# Recognition of an HTH asnC-type domain-containing protein by a minibinder

The target was an HTH asnC-type domain-containing protein.

Target sequence: MEKIDSLDRQILEIISQNARIPFKDVAAECGVSRAAIHQRVQRLIDLGVIIGSGYHVNPKSLGYRTCTYVGIKLEKGSMYKAVVNELKKIPEIVECHFTTGAYTMLTKVYSRDNEHLMDILNSRIQEIPGVTATETMISLEQSIKKEIPIQTGK

Starting binder sequence: GREEIRAMLRELDDPGEKLLFLLDLQQYLLERFEGIAATVRSTPDEPSFTVRLRPDELDSEEARRLRRDIPRAIREYIRSFRERYEERKRRRQ

A model of the two together, with the target as the first chain:
């Protein structure tokens, strides 16, 4: 991981709270020029420290009332990349992790209801070559969702 | 409860219906009971359902209540589901 200095951390702390903040305001708060902010943000993007920005949308407002975690077992672990490429085609799968536990993969799936989820499981996921089983757990409540803190070295 | 779940799965003739039955059962139980874990497993052959008590979250009286009440709730759910399934089956004919 590339070294991130104190100014970089200050910038990240500000823009992680509001990605739409004008760079002139970031510059004023950090005590540097707007050009310096622009250069540092671009560098942080190029290094992969900043991976994106955008509005976050509440899935329930779009009719996705069900959130589930689906563990996927594969015939062989080496099939992981091919299976991930097929899973990417399923827009309801919003996270996919290659894991070391009882499942080869752990996914987070949004669906409108159990009938929609059944269709995703039965007609999409289970039809992927290499998938031997799925296990479904319902997320009854997301009690904590937050970003990892940027401020370190206090 | 396990025997009744297996019997209902045998009555369903479509893999999607079997899976939907178990997903709805999972949700039904988790909405009504605390201190349990429930999962639906699906394979090419036959889907299955697991419900377990979480013993480190329950005292012995809570565990006894759940051992009595969960099988009863499963039977009530299956009765209701079977009625809805037979109604859908008649309308499709």
């Amino acid at each position: 991981m590339e070294k991130i200095d104190s100014l970089d951390r200050q910038i990240l702390e500000i823009i992680s709270q509001n990605a739409r903040i004008p760079f002139k305001d970031v510059a004023a708060e950090c005590g540097v020029s707007r050009a310096a902010i622009h250069q540092r943000v671009q560098r942080l993007i190029d290094l992969g420290v900043i991976i994106g920005s955008g509005y976050h949308v509440n899935p329930k407002s779009l009719g996705y009332r069900t959130c589930t975690y689906v563990g996927i077992k594969l015939e062989k672990g080496s099939m992981y990349k091919a299976v991930v490429n097929e899973l990417k085609k399923i827009p309801e799968i919003v996270e996919c992790h290659f894991t070391t536990g009882a499942y080869t993969m752990l996914t987070k799936v949004y669906s409108r209801d159990n009938e929609h989820l059944m269709d995703i499981l039965n007609s999409r996921i289970q039809e992927i070559p290499g998938v031997t089983a799925t296990e479904t757990m319902i997320s009854l409540e997301q009690s904590i969702k937050k970003e990892i803190p940027i401020q370190t070295g206090k | 409860g396990r025997e009744e779940i297996r019997a209902m799965l045998r009555e369903l003739d479509d893999p999607g219906e079997k899976l939907l039955f178990l997903l709805d059962l999972q949700q039904y139980l988790l909405e009504r009971f605390e201190g349990i874990a429930a999962t639906v497993r699906s394979t090419p052959d036959e889907p299955s359902f697991t419900v377990r008590l979480r013993p480190d979250e329950l005292d012995s009286e809570e565990a006894r209540r759940l051992r009595r009440d969960i099988p009863r709730a499963i039977r009530e759910y299956i009765r209701s589901f079977r009625e809805r399934y037979e109604e859908r089956k008649r309308r499709r004919q």

All structures and outcomes described here were computed, so every statement about binding is a prediction and not a measurement.

## Helix 2, strand 1 and the periphery

The first variant, P55F, scored level with the starting design, which remained the template, the best design so far and the basis for the next variant. Position 55 lay in a binder loop, where neither proline nor phenylalanine made lasting contact with the target.

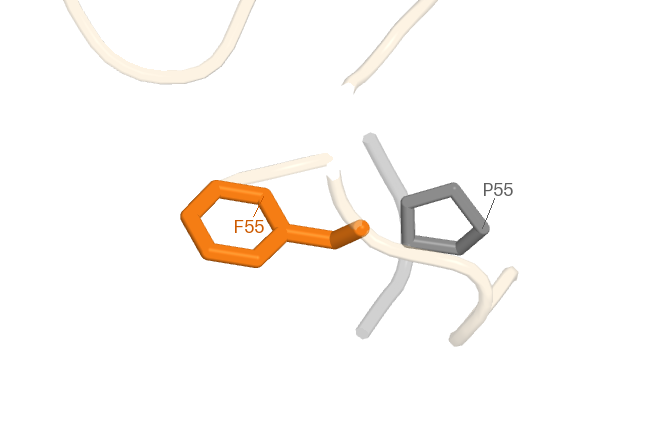
P55F, with the old side chain in gray and the new one in orange; target residues, blue in close-ups, are too distant to appear here. These views use one predicted model apiece and draw its polar contacts as dashes; only those that persist from model to model count as bonds in the text.

L20P+R41K scored far below the template. Leu20, in the binder's helix 2, had rested against target Asn114 and Glu115, while Arg41, in its strand 1, lay near the like charge of target Lys73. The variant could not be placed reliably on the target. Lysine preserves the positive charge, whereas proline removes a backbone hydrogen bond donor and tends to break helices, so L20P was the likelier cause, although it was not tested alone.

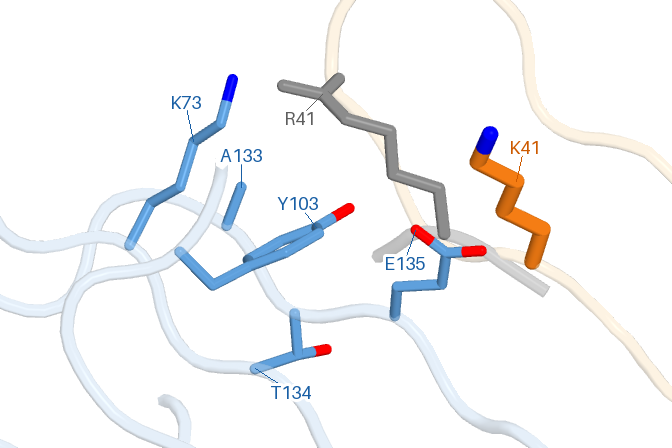
R41K with target Lys73, Ala133, Thr134 and Glu135.

L30I+T43V was predicted to be harmless but brought no gain and was not kept. In binder helix 2, Leu30 had leaned on target Ile138, and isoleucine met target Leu140 instead. Binder loop residue Thr43 had grazed target Gln126, Thr132 and Ala133, and the similarly sized valine still brushed the last two.

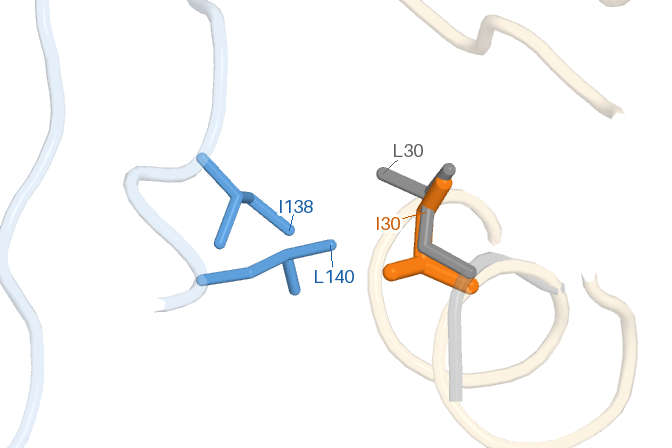
L30I beside target Ile138 and Leu140.

The predicted effect of S60P was neutral, and the template stayed as it was. Position 60, in binder helix 3, formed no persistent contact with the target as either serine or proline.

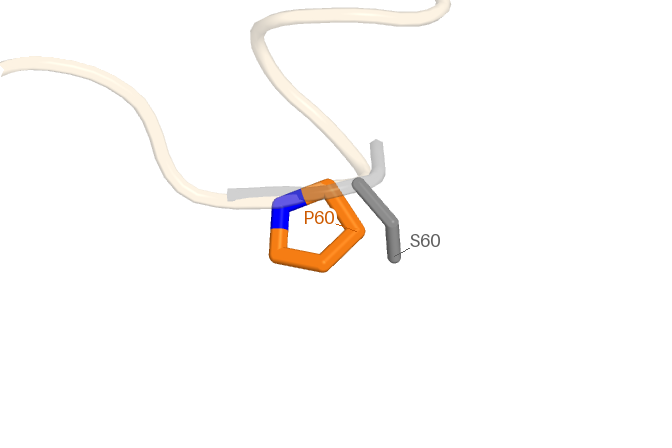
S60P, with no target residue near enough to be drawn.

## Facing the target helix from Asn114 to Gln126

L30E+S42N scored above the template and replaced it. In strand 1, binder Ser42 had paired its backbone with target Thr134 and hydrogen-bonded to target Gln126. Asparagine kept both interactions and added a hydrogen bond to target Asn122, as its longer amide side chain can both donate and accept. Binder Glu30 lay against target Leu140 in place of Ile138. A similar shift with isoleucine had accompanied no gain, which pointed to Asn42 as the useful change without isolating it.

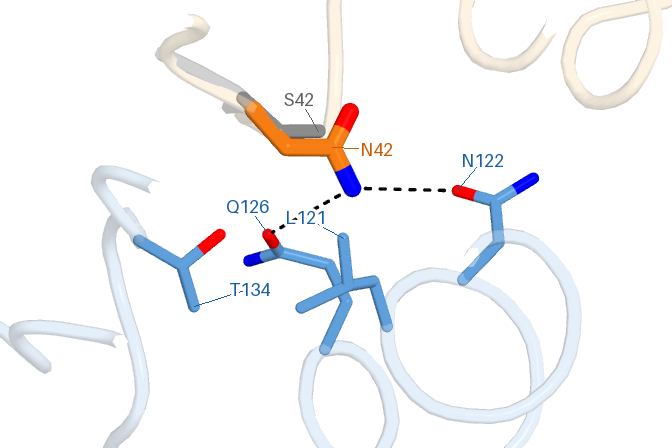
S42N among target Leu121, Asn122, Gln126 and Thr134.

For L23Q+R41E, the predicted effect was strongly negative. Leu23, in binder helix 2, had nestled among target Asn114, Leu117, Met118, Leu121 and Thr136. Glutamine retained only the first two, with a backbone hydrogen bond to Asn114. Binder Leu19 also lost contact with target Asn122, and binder Thr39 lost its hydrogen bond to target Glu135.

Several new contacts failed to compensate. Binder Glu41 formed a salt bridge with target Lys73 and touched Ala133, while binder Gln26 and Gln27 gained contacts with target Thr136 and Ile138, respectively. Placing a polar amide on a largely hydrophobic patch probably cost more than the charge pairing returned.

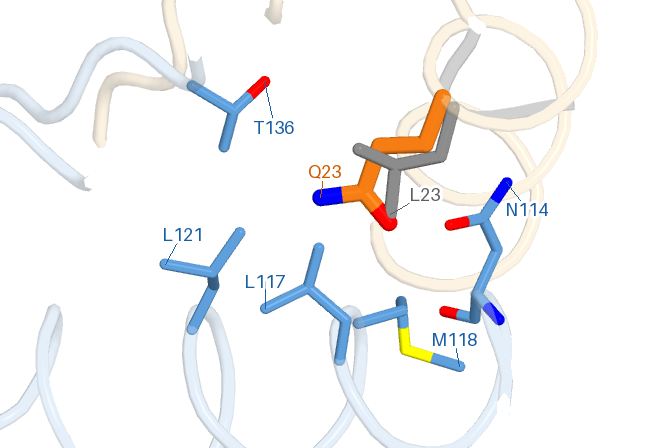
L23Q facing target Asn114, Leu117, Met118, Leu121 and Thr136.

L23W+N42A was predicted to be very harmful, and no dependable arrangement of the complex emerged. Tryptophan is hydrophobic but may have been too large for the space that binder Leu23 filled. Alanine could not reproduce the side-chain hydrogen bonds from binder Asn42 to target Asn122 and Gln126, so both substitutions may have contributed.

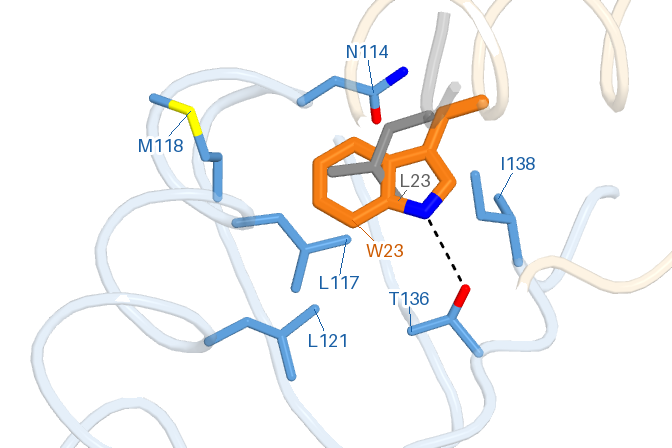
L23W with target Leu117, Met118, Leu121, Thr136 and Ile138.

## Strand 1 and the adjoining loop

T43W scored far below the template. Where threonine had only skimmed the target, binder Trp43 hydrogen-bonded to target Gln126 and, through the backbone, to Thr134. Binder Arg41 gained a salt bridge with target Glu135, and binder Pro44 met target Gln126. However, the hydrogen bonds from binder Asn42 to target Asn122 and from binder Thr39 to target Glu135 disappeared, as did the contact of binder Leu19 with target Asn122. The bulky ring apparently shifted the strand, exchanging established interactions for less useful ones.

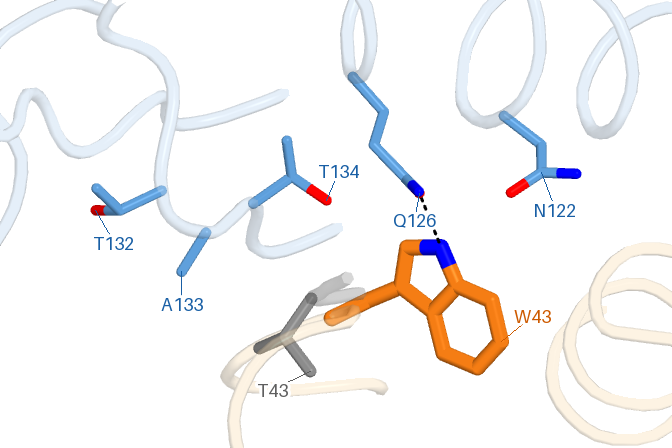
T43W near target Asn122, Gln126, Thr132, Ala133 and Thr134.

E30T+R41M scored about level with the template and was not carried forward. Binder Thr30 touched target Leu140 just as glutamate had. Binder Met41 removed the positive charge near target Lys73 and lay against target Glu135. Unless the two effects cancelled, neither the charge at position 30 nor the apparent repulsion at position 41 mattered much.

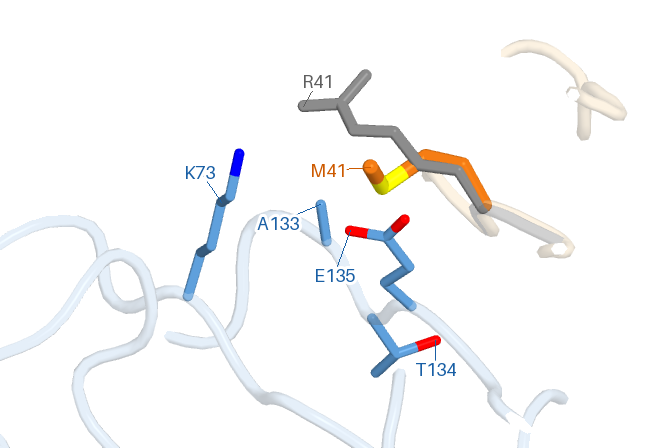
R41M beside target Lys73, Ala133, Thr134 and Glu135.

The predicted effect of R41L+N42G was negative. Binder Leu41 rested on target Glu135, much as methionine had. Binder Gly42 preserved the backbone pairing with target Thr134 but had no side chain to reach Asn122 or Gln126. Since methionine had been tolerated at position 41, the missing hydrogen bonds, perhaps together with glycine's flexibility, offered the more plausible explanation.

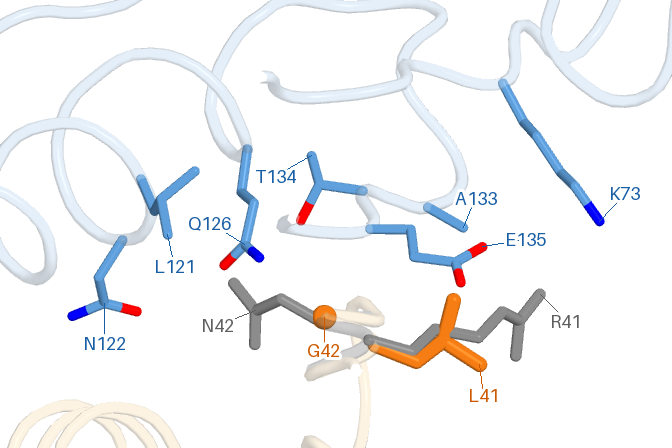
R41L+N42G with target Lys73, Asn122, Gln126, Thr134 and Glu135.

V40A+R41I was predicted to be harmful. Binder Ala40 kept valine's backbone hydrogen bond with target Thr136, and binder Ile41 settled against target Glu135. Binder Gln27 and Pro44 even gained contacts with target Ile138 and Gln126, respectively, so the contacts did not explain the decline. Alanine favors a strand less than valine does, which may have made this segment less stable.

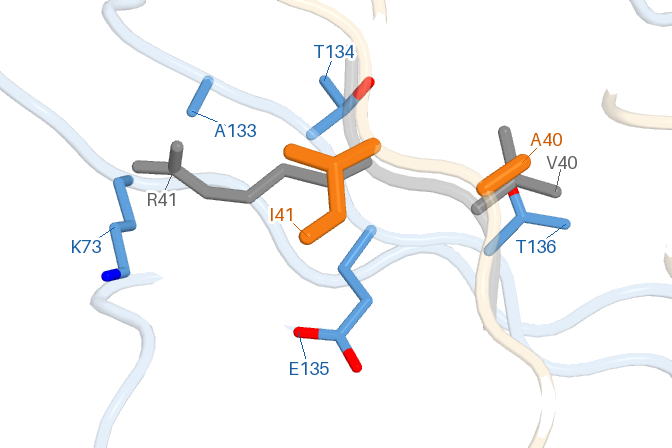
V40A+R41I alongside target Lys73 and Ala133 through Thr136.

L20R+T43L scored far below the template. In helix 2, binder Leu20 had covered target Asn114, Glu115 and Met118; arginine gained a salt bridge with Glu115 but lost Met118. In the loop, binder Leu43 touched the target as lightly as threonine had, while binder Gln27 and Pro44 picked up target Ile138 and Thr132. A salt bridge may have been a poor exchange for hydrophobic packing, but after T43W, added bulk at position 43 was also suspect.

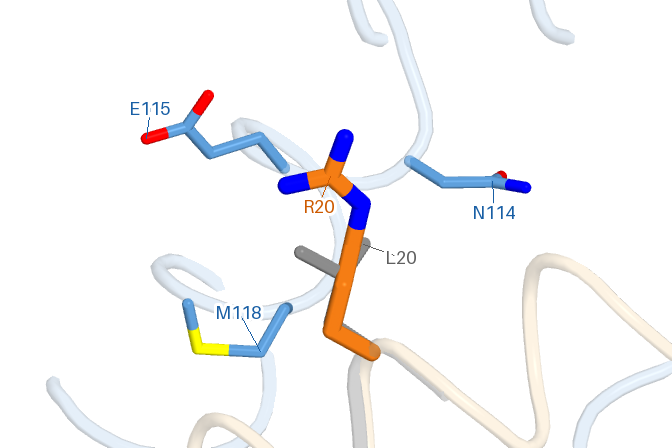
L20R facing target Asn114, Glu115 and Met118.

## Strand 2 and the start of helix 2

F49L was predicted to be helpful, and it joined L30E+S42N in the template. Position 49, in binder strand 2, had no sustained contact with the target before or after. The gain belonged to this substitution alone, yet the contacts gave no reason for it. The smaller side chain may have adjusted the binder's own packing.

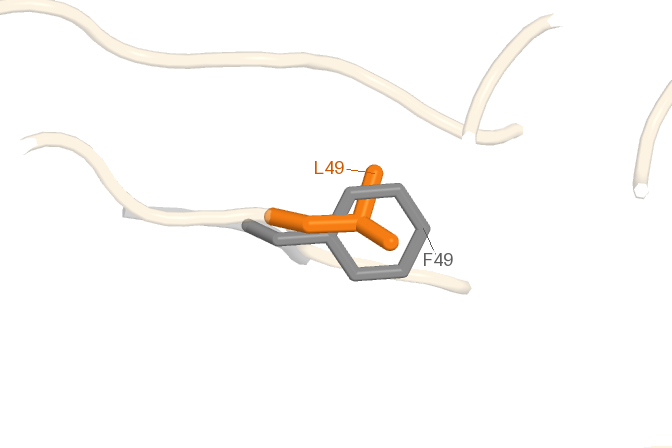
F49L, with no target residue close enough to be shown.

G16A+L23R had a strongly negative predicted effect, and the variant's position on the target was left uncertain. Gly16, early in binder helix 2, had only brushed target Met118 and Asn122. Arginine at position 23 would bring a charge to the hydrophobic patch of target Leu117, Met118 and Leu121. That mismatch fitted the earlier replacements of Leu23, although crowding by the new methyl group at position 16 could not be excluded.

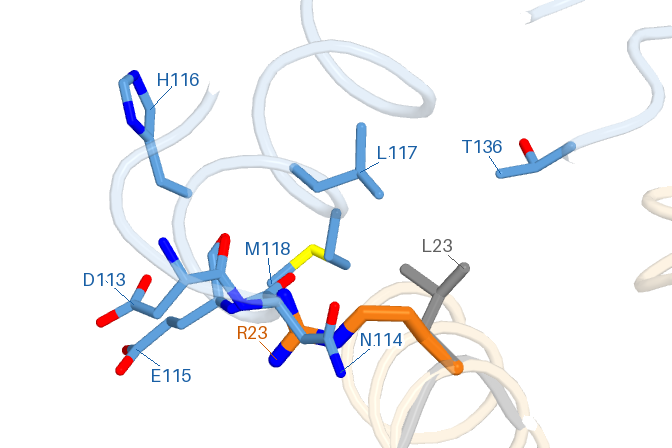
L23R, with the variant laid onto the earlier design's pose, near target Asn114, Leu117, Met118 and Thr136.

G16W+N42F scored below the template. Binder Trp16 made fuller contact with target Met118 than glycine had. Binder Phe42 kept the backbone pairing with target Thr134 and lay against Asn122 and Gln126, but its ring could not replace the hydrogen bonds to their amides. As with Gly42, losing those bonds was a plausible cause, though the effect of Trp16 was not separated.

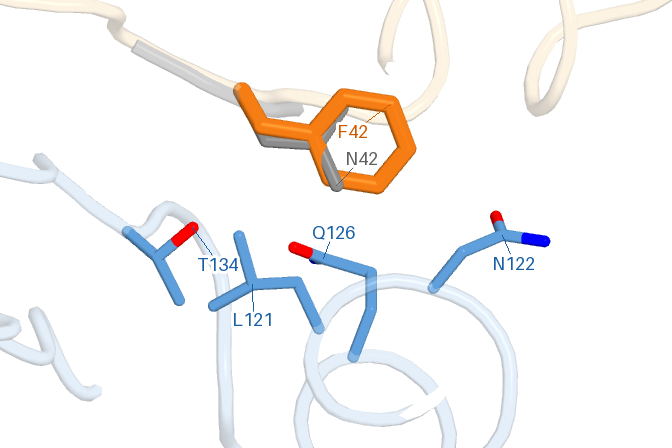
N42F among target Leu121, Asn122, Gln126 and Thr134.

## The whole interface

The best design overall carried L30E+S42N+F49L. It scored far above the starting design, and its interface was predicted with confidence.

Final binder sequence: GREEIRAMLRELDDPGEKLLFLLDLQQYLEERFEGIAATVRNTPDEPSLTVRLRPDELDSEEARRLRRDIPRAIREYIRSFRERYEERKRRRQ

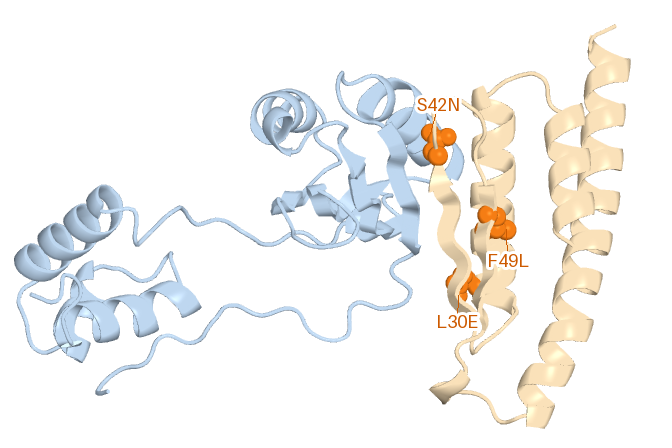
The final complex, with the target in pale blue, the binder in pale orange and the side chains changed by L30E+S42N+F49L as orange spheres.

## What the target asks of a binder

The predictions favored a binder helix presenting Leu19, Leu20 and Leu23 to the target surface around Leu117, Met118 and Leu121. Medium-sized aliphatic side chains appeared to suit it: every variant replacing Leu20 or Leu23 scored far lower, although each carried a second substitution. Polar residues bordered this patch, with binder Asp24 and Gln27 hydrogen-bonding to target Asn114, and binder Gln26 to the backbone of target Thr136. These three and Leu19 were never varied.

The favored design also paired the backbones of binder Val40 and Asn42 with target Thr136 and Thr134. Position 42 did best with a small amide reaching both target Asn122 and Gln126, and away from the interface, leucine was preferred to phenylalanine at binder position 49. Binder position 30 accepted varied side chains, and no variant that removed the positive charge at position 41 scored above its template.

The predictions argued against proline or arginine at binder position 20, polar, charged or oversized residues at 23, and bulk at 43, where threonine or valine sufficed. More tentatively, they disfavored shortening Val40. New salt bridges did not rescue variants that gave up the leucine packing or the hydrogen bond from binder Asn42 to target Asn122.